# Mutating an antibody Fv against the ParE toxin

The starting design was an antibody Fv modelled against a helical face of ParE, the toxin of the type II toxin-antitoxin system parDE from Chitinophaga. All structures were computed, and every statement about binding rests on a prediction for the interface, not on measurement.

Target sequence: MSYTIAYQKVAIEEYELAIDWYAERSEQAAENLVIAIKEKLDLLRTEPDRYRKTYRQFREVALKKYPYSIVYFINEADKMVIITSIYHHKRSPLNKYKKK

Starting design: VH: QVQLQESGPGLVKPSETLSVTCTVSGGDISSSGAEQGWIRQPPGKGLEWIGSIYSDGSTYYNPSLKSRVTISVDTSKNQFSLKLSSVTAADTAVYYCARVREFPSLFSEGSLGNAFRHWGQGTLVTVSS VL: DIQMTQSPSTLSASVGDSVTITCRASQSDDAGLAWYQQKPGKAPKLLIYKASTLRSGVPSRFSGSGSGTEFTLTISSLQPDDFATYYCQQKYGNTFTFGQGTKLEIK

Here is the predicted structure of the unmutated complex.
Amino acid sequence: MSYTIAYQKVAIEEYELAIDWYAERSEQAAENLVIAIKEKLDLLRTEPDRYRKTYRQFREVALKKYPYSIVYFINEADKMVIITSIYHHKRSPLNKYKKK
Amino acid sequence: QVQLQESGPGLVKPSETLSVTCTVSGGDISSSGAEQGWIRQPPGKGLEWIGSIYSDGSTYYNPSLKSRVTISVDTSKNQFSLKLSSVTAADTAVYYCARVREFPSLFSEGSLGNAFRHWGQGTLVTVSS
Amino acid sequence: DIQMTQSPSTLSASVGDSVTITCRASQSDDAGLAWYQQKPGKAPKLLIYKASTLRSGVPSRFSGSGSGTEFTLTISSLQPDDFATYYCQQKYGNTFTFGQGTKLEIK
């Protein structure tokens, strides 16, 4: 069984900003961030309930070597995982769930 | 950080070949998604793309210059070079090397775009008798 | 062949003004449009890629918009550091094309 991943516009923008930030400093670090995100997304395609809810229907998975988390929820009816944020850990937590 | 630096003679005689070399540090010219390009700017004028070389060795040239342009790489030195043959005074310009490095988007097929993020400082090449 | 036309060619403005520069392409591309800033004697600097995405470290007073064949760069609340020449750039197939440039001068 596999889920389709969809992205909210904010999550796409946050990913692009994160990759851009690392690419300016180290192309290798940017490459490793891409890999880290894709590995977690691949896990979410098959085991989206692996990570517990952190607030209402939202779930989070942290990246090991990077100060980011993937914030998402599951639309079980459509077999979809909705990525709502690629959240930088030093941003205000007030914005984590409100940018839907 | 990626840095690029141009080197070469600043003066070339008409009908001869202009040659400029770019040394890349902090990034590998063979990296997947890497593209190295040459852009020139005549004094007081705009930017003109001359050509590019991709990480797989493929080259593409501005159609207006293509019969006179060769771009090559030396991967052991992490360098790429421009040769422009049969020069005239119209080829007097600042010559820039620049680099694109593409990264995947979150979409299954996209990239983050094709823009020159890193530029050398430029070197003026004057064509004069 | 793709042609890129910027307007205006020259723009005079004061510190604190907002300005808009337009770039028109003869064909739509799929790769997105880039904007560069260039000061005299310096290499161009990438500001915006994919029409609207700010490069890391570019001030938020810069914004880009547009799609298809018409694109704009807007600079709100101009600062002294913003007086420069601006170029748009597209990639179509394997060919890069720059606009002819817009010189932004202090009034």
């Amino acid at each position: 069984m596999s889920y389709t991943i969809a992205y909210q516009k904010v999550a796409i923008e946050e990913y692009e900003l994160a990759i851009d930030w690392y690419a300016e400093r180290s192309e290798q670090a940017a490459e490793n961030l891409v890999i880290a995100i894709k590995e977690k997304l691949d896990l979410l395609r098959t085991e989206p309930d692996r990570y517990r809810k952190t607030y209402r229907q939202f779930r989070e998975v942290a990246l090991k070597k990077y100060p980011y988390s993937i914030v998402y929820f599951i639309n079980e009816a459509d077999k979809m995982v909705i990525i709502t944020s690629i959240y930088h850990h030093k941003r205000s937590p007030l914005n984590k769930y409100k940018k839907k | 950080q990626v840095q690029l630096q141009e080197s070469g003679p600043g003066l070339v005689k008409p009908s001869e070949t202009l040659s400029v070399t770019c040394t890349v540090s902090g990034g590998d010219i063979s990296s997947s998604g890497a593209e190295q390009g040459w852009i020139r700017q005549p004094p007081g004028k705009g930017l003109e793309w001359i050509g590019s070389i991709y990480s797989d060795g493929s080259t593409y040239y501005n159609p207006s210059l293509k019969s006179r342009v060769t771009i090559s790489v030396d991967t052991s030195k992490n360098q790429f070079s421009l040769k422009l043959s049969s020069v005239t005074a119209a080829d007097t310009a600042v010559y820039y090397c620049a680099r694109v490095r593409e990264f995947p988007s979150l979409f299954s097929e996209g990239s983050l775009g094709n823009a020159f993020r890193h530029w050398g400082q430029g070197t003026l090449v004057t064509v004069s008798s | 062949d793709i042609q890129m036309t910027q307007s205006p060619s020259t723009l005079s403005a004061s510190v604190g003004d907002s300005v808009t520069i337009t770039c028109r392409a003869s064909q739509s591309d799929d790769a997105g449009l880039a904007w560069y800033q260039q000061k005299p004697g310096k290499a161009p600097k990438l500001l915006i890629y994919k029409a609207s995405t700010l490069r890391s470290g570019v001030p938020s007073r810069f914004s880009g918009s547009g799609s298809g064949t018409e694109f704009t760069l807007t600079i709100s609340s101009l600062q002294p550091d913003d007086f420069a020449t601006y170029y748009c750039q597209q990639k179509y197939g394997n060919t890069f094309t720059f606009g002819q440039g817009t010189k932004l001068e202090i009034k």

Residues are numbered sequentially along each chain, not by an antibody scheme. Heavy-chain CDR-H3 supplied the hydrophobic contacts: Phe103, Pro104, Leu106, Phe107 and Leu112 covered a toxin surface that included Tyr7, Ile12, Tyr15, Ile19 and Val34. Heavy-chain Arg99, Arg101 and Arg117, with light-chain Lys50 and Arg55, paired with the toxin's acidic Glu16, Asp20, Glu24, Glu27 and Glu31.

Each mutant was built on, and compared with, the best design so far, called the template.

## 1. Heavy-chain p.Phe103Tyr

This CDR-H3 mutation was predicted to leave the stability of the complex essentially unchanged. Phenylalanine had rested against toxin Ile19, Ala23, Ala30, Glu31 and Val34. Tyrosine kept Ile19 and the alanines but lost Glu31 and Val34. An aromatic ring apparently sufficed, with no advantage from the hydroxyl, and the template was retained.

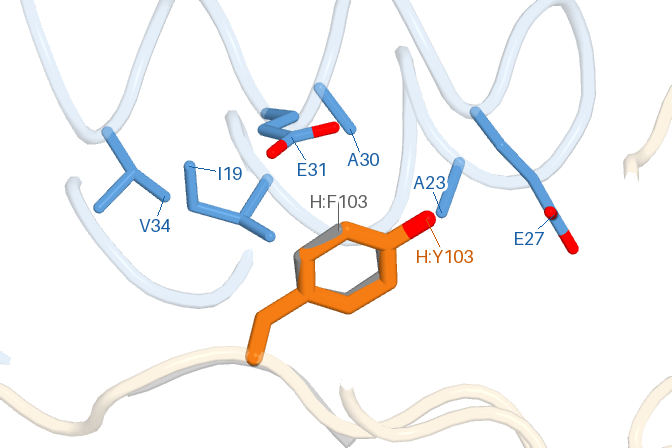
Heavy-chain p.Phe103Tyr near toxin Ile19, Ala23, Ala30, Glu31 and Val34, with the old side chain gray, the new one orange and toxin residues blue. Each close-up shows one of several predicted models, with close polar atoms joined by dashes; the text follows the consensus of the predictions, so the two can differ.

## 2. Heavy-chain p.Leu106Phe

No appreciable change in stability was predicted. Like leucine, phenylalanine at this CDR-H3 position packed against toxin Tyr7 and Tyr15, and it also reached Leu41. Meanwhile, heavy-chain Leu112 exchanged toxin Glu16 for Asp20. The site seemed to accept a larger hydrophobic group without rewarding it, so leucine stayed.

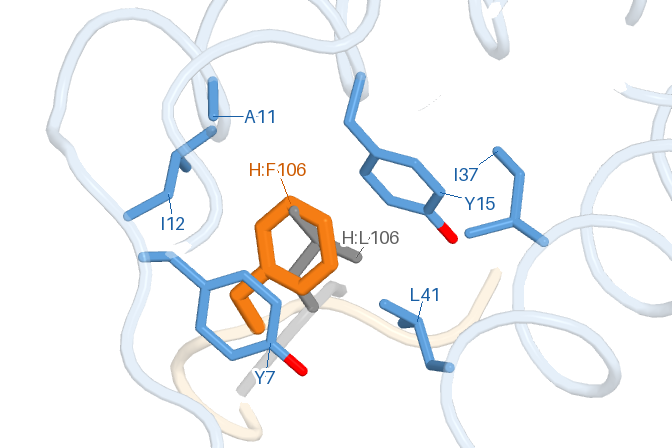
Heavy-chain p.Leu106Phe among toxin Tyr7, Ile12, Tyr15 and Leu41.

## 3. Light-chain p.Thr53Arg

Arginine in CDR-L2 was predicted to stabilize the complex. Threonine had only grazed toxin Glu16, whereas the longer, positively charged side chain formed a salt bridge with it. That pairing probably outweighed the loss of a hydrogen bond between light-chain Tyr49 and toxin Asp20. This mutant became the template.

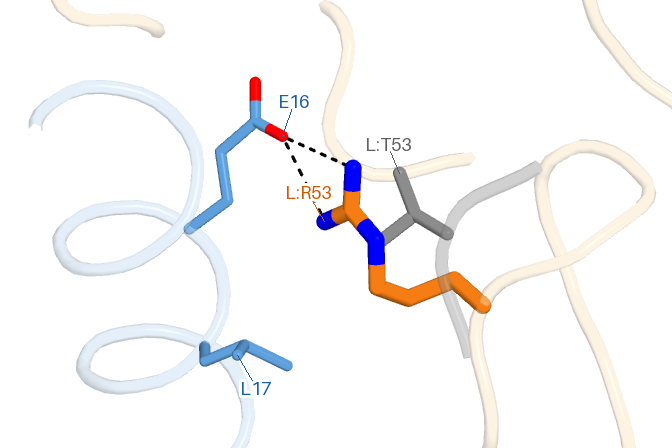
Light-chain p.Thr53Arg beside toxin Glu16 and Leu17.

## 4. Heavy-chain p.Leu112Ile

The exchange of isomers in CDR-H3 was predicted to be neutral. In the current template, leucine packed against toxin Ile19; isoleucine added Tyr15 and Glu16. Heavy-chain Leu106 gained a backbone hydrogen bond to toxin Tyr7, while heavy-chain Phe103 lost contact with toxin Glu27. These rearrangements brought no net benefit, and the template stood.

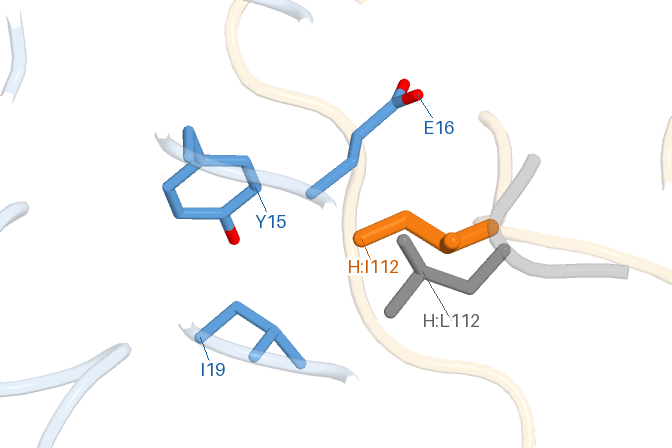
Heavy-chain p.Leu112Ile beside toxin Tyr15, Glu16 and Ile19.

## 5. Heavy-chain p.Arg101Pro

Proline here was predicted to destabilize the complex severely. The CDR-H3 arginine had packed against toxin Glu27 and Glu31 and formed salt bridges with both. The mutant could not be placed reliably, so its contacts were unknown. Proline removes the charge and restricts the backbone, and either effect could have been responsible. It was discarded.

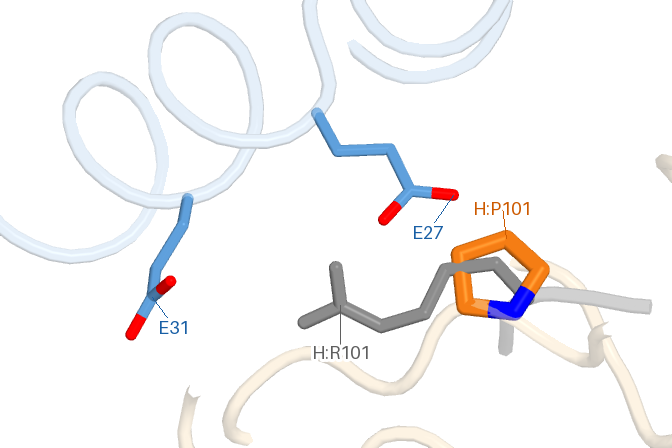
Heavy-chain p.Arg101Pro with toxin Glu27 and Glu31.

## 6. Heavy-chain p.Pro104Leu

This CDR-H3 mutant was predicted to form a less stable complex. Leucine preserved proline's backbone hydrogen bond to toxin Tyr15 and its packing against Val34, and even reached Lys38, although heavy-chain Arg101 no longer packed against toxin Glu31. With the local contacts intact, the penalty may have come from losing the ring that constrained the loop. Proline was kept.

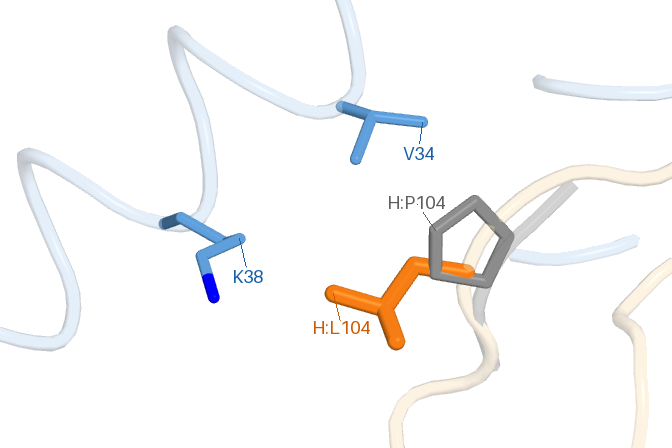
Heavy-chain p.Pro104Leu near toxin Val34 and Lys38.

## 7. Heavy-chain p.Ser111Met

Predicted stability hardly moved. The CDR-H3 serine had only brushed toxin Glu16, and methionine found no lasting partner despite its length. Heavy-chain Phe103 also lost contact with toxin Glu27. Position 111 appeared peripheral, and the mutation was not adopted.

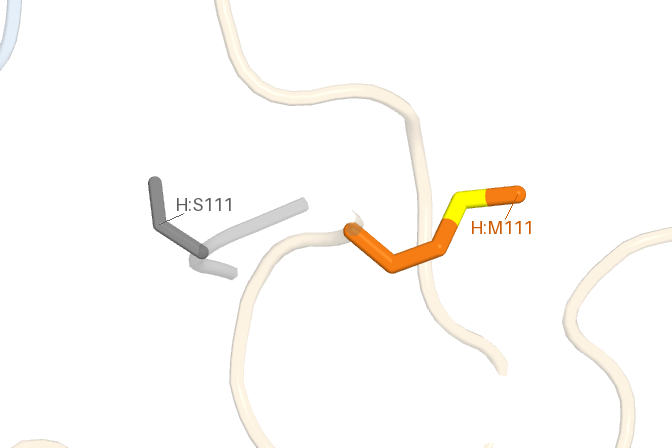
Heavy-chain p.Ser111Met, with the old binder superposed on the new pose and no toxin residue close enough to be drawn.

## 8. Heavy-chain p.Ser31Ala

This CDR-H1 mutation was predicted neither to stabilize nor to destabilize the complex. Serine and alanine each made only glancing contact with toxin Glu31, suggesting that the hydroxyl contributed little. The template remained as it was.

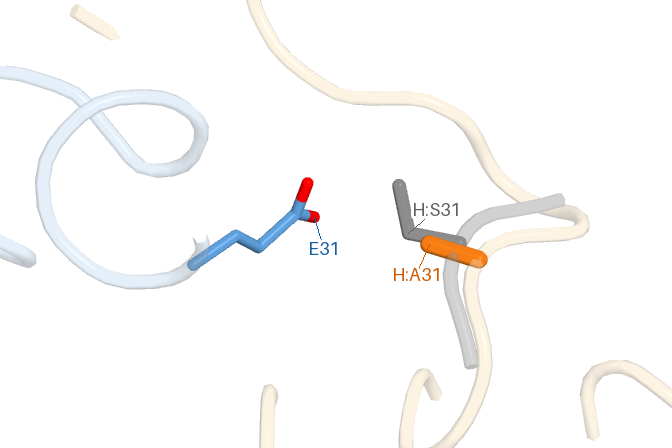
Heavy-chain p.Ser31Ala beside toxin Glu31.

## 9. Heavy-chain p.Leu112Gly

Removing this CDR-H3 side chain made little difference to predicted stability. Leucine's packing against toxin Ile19 disappeared, and glycine made no persistent contact, while light-chain Tyr49 regained its hydrogen bond to toxin Asp20. Since isoleucine had also been neutral, hydrophobic bulk at 112 seemed dispensable. Leucine remained in the template.

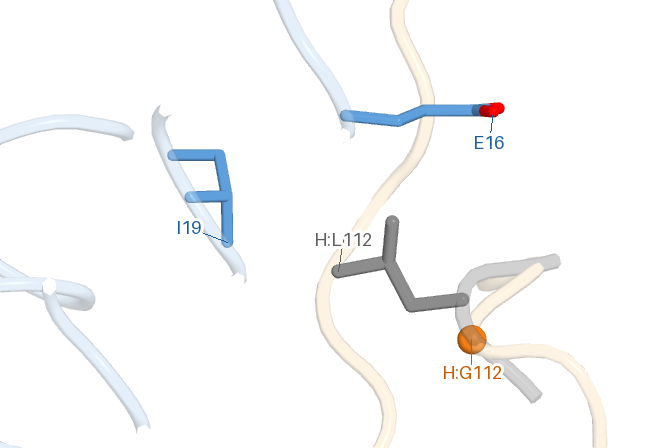
Heavy-chain p.Leu112Gly near toxin Glu16 and Ile19.

## 10. Heavy-chain p.Ser31Gly

The complex was predicted to be about as stable as before. Glycine gave up serine's marginal contact with toxin Glu31, and heavy-chain Leu106 gained a backbone hydrogen bond to toxin Tyr7. As with alanine, this CDR-H1 position seemed to matter little, and the template was unchanged.

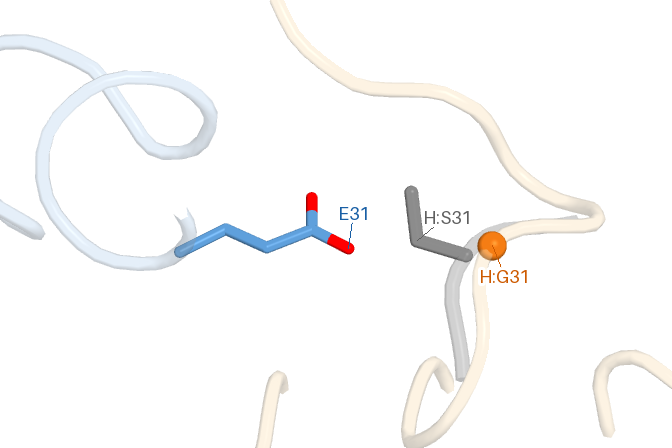
Heavy-chain p.Ser31Gly beside toxin Glu31.

## 11. Heavy-chain p.Arg101Lys + p.Ala115Pro + p.Arg117Lys

Together, these CDR-H3 mutations were predicted to stabilize the complex. Lys101 still packed against toxin Glu27 and Glu31 but formed a salt bridge only with Glu31. Lys117 merely skimmed toxin Asp20 and Glu24, where arginine had bridged to Asp20. Neither alanine nor proline at 115 made steady contact. Light-chain Tyr49 recovered its hydrogen bond to toxin Asp20, and heavy-chain Leu112 lost toxin Ile19.

The contacts did not explain the gain. Proline may have stiffened the loop, but no mutation was tested separately. All three entered the template.

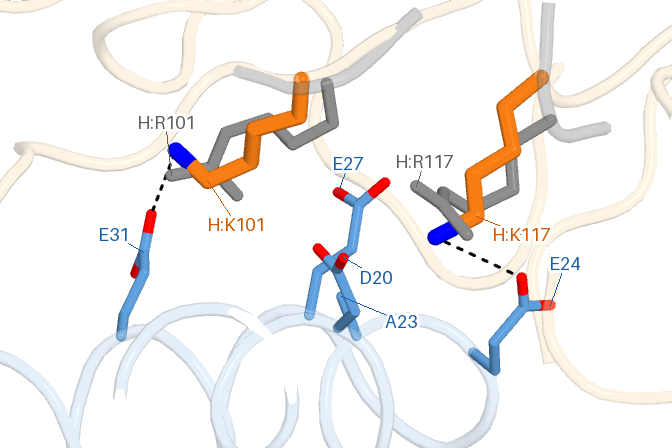
Heavy-chain p.Arg101Lys + p.Arg117Lys facing toxin Asp20, Glu24, Glu27 and Glu31.

## 12. Heavy-chain p.Gly27Tyr + p.Arg99Met + light-chain p.Arg53His

A large destabilization was predicted for this combination. Heavy-chain Met99, in CDR-H3, lost arginine's salt bridge to toxin Glu27, which Tyr27 in CDR-H1 only grazed, as glycine had. Light-chain His53 packed against toxin Leu17 instead of pairing with Glu16.

Elsewhere in the heavy chain, Val2, Lys101 and Phe103 lost packing contacts, while Leu112 gained some and Asn114 hydrogen-bonded to toxin Asp20. Withdrawing positive charge from an acidic surface was a plausible cause, although the individual effects could not be separated. The template was kept.

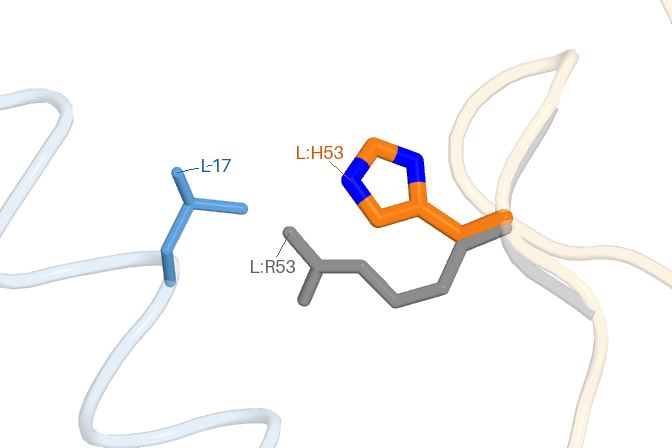
Light-chain p.Arg53His beside toxin Leu17, with the old binder superposed on the new pose.

## 13. Heavy-chain p.Phe107Lys

Lysine at this CDR-H3 position was predicted to make the complex more stable. Phenylalanine had packed against toxin Tyr7 and Ile12; lysine kept only Ile12, presumably through its aliphatic stem. Light-chain Arg53 gained a salt bridge to toxin Asp20. That bridge, or the added positive charge near an acidic face, may have helped, though lysine formed no salt bridge itself. The mutant became the template.

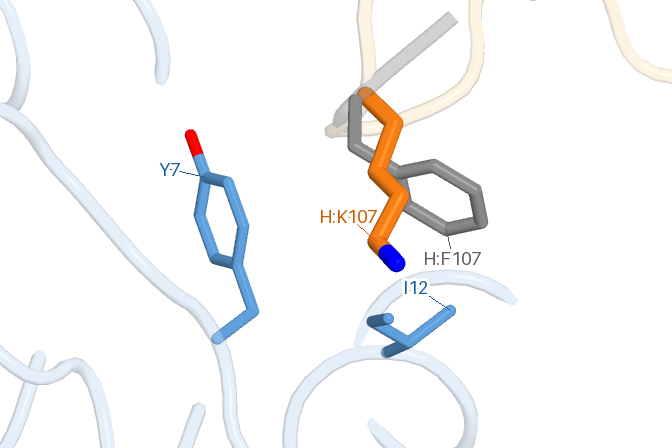
Heavy-chain p.Phe107Lys beside toxin Tyr7 and Ile12.

## 14. Heavy-chain p.Pro104Ile

Isoleucine was predicted to destabilize the complex. It retained the backbone hydrogen bond to toxin Tyr15 but lost proline's packing against Val34. Heavy-chain Lys101 stopped packing against toxin Glu31, and heavy-chain Leu106 lost its backbone hydrogen bond to toxin Tyr7. Leucine had kept Val34 and still fared worse, so loop shape was the likelier common explanation. Proline stayed.

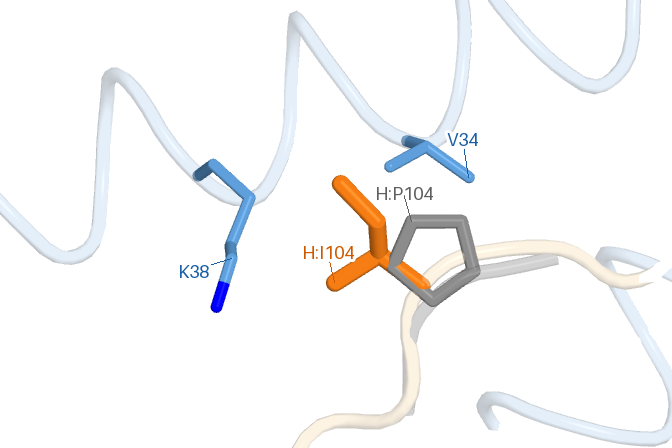
Heavy-chain p.Pro104Ile near toxin Val34 and Lys38.

## 15. Heavy-chain p.Gly27Ala + p.Arg99Val + p.Pro104Gly

The prediction for this mutant was a destabilized complex. Ala27, like glycine, lay at the fringe of toxin Glu27, and Val99 lost the salt bridge to that residue. Gly104 kept the backbone hydrogen bond to toxin Tyr15 but not the contact with Val34.

Heavy-chain Val2 and Phe103 also lost packing contacts. Heavy-chain Lys117 came to rest against toxin Glu24 and lost a salt bridge to Asp20 that was present in this template. Lost charge and a looser loop could both have contributed. None of the mutations was retained.

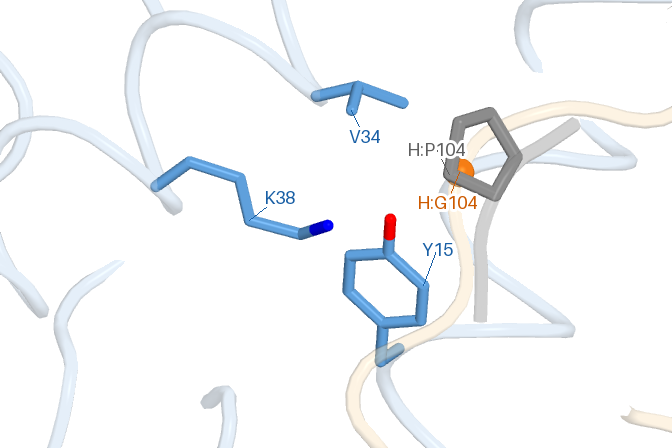
Heavy-chain p.Pro104Gly near toxin Tyr15, Val34 and Lys38.

## The final design and the target's preferences

The best design was mutant 13, carrying light-chain p.Thr53Arg with heavy-chain p.Arg101Lys + p.Phe107Lys + p.Ala115Pro + p.Arg117Lys. Its interface was modelled with confidence, and its complex was predicted to be far more stable than the starting one.

Final design: VH: QVQLQESGPGLVKPSETLSVTCTVSGGDISSSGAEQGWIRQPPGKGLEWIGSIYSDGSTYYNPSLKSRVTISVDTSKNQFSLKLSSVTAADTAVYYCARVKEFPSLKSEGSLGNPFKHWGQGTLVTVSS VL: DIQMTQSPSTLSASVGDSVTITCRASQSDDAGLAWYQQKPGKAPKLLIYKASRLRSGVPSRFSGSGSGTEFTLTISSLQPDDFATYYCQQKYGNTFTFGQGTKLEIK

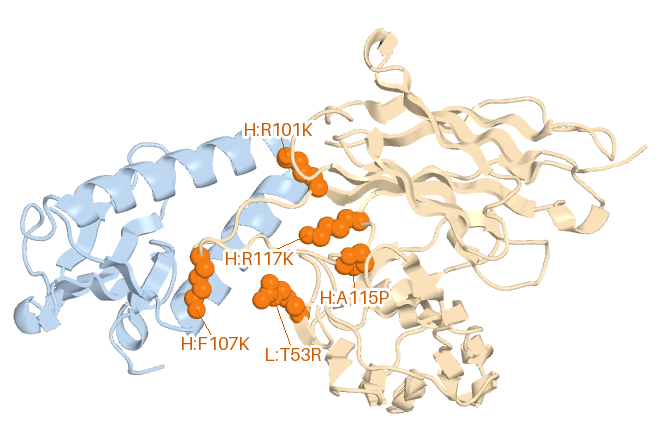
The final complex, with the toxin pale blue, the binder pale orange and the side chains that differ from the start shown as orange spheres.

The predictions favored long, positively charged side chains along the toxin's acidic face. Light-chain Lys50, Arg53 and Arg55 engaged toxin Glu16, Asp20 and Glu24, while heavy-chain Arg99, Lys101 and Lys117 paired with toxin Glu27, Glu31 and Asp20, respectively. Lysine was also preferred to phenylalanine at heavy-chain 107.

The hydrophobic surface was covered by an aromatic ring at heavy-chain 103, over toxin Ile19, Ala23 and Ala30, and by a nonpolar side chain at heavy-chain 106, against toxin Tyr7 and Tyr15. Between them, proline was favored at 104, probably for its hold on the loop. Heavy-chain 31, 111 and 112 were indifferent to the substitutions tried.

The predictions argued against proline at heavy-chain 101 and against replacing heavy-chain Pro104. Less directly, because the evidence came from combined mutations, they also disfavored removing the positive charge at heavy-chain 99 or light-chain 53.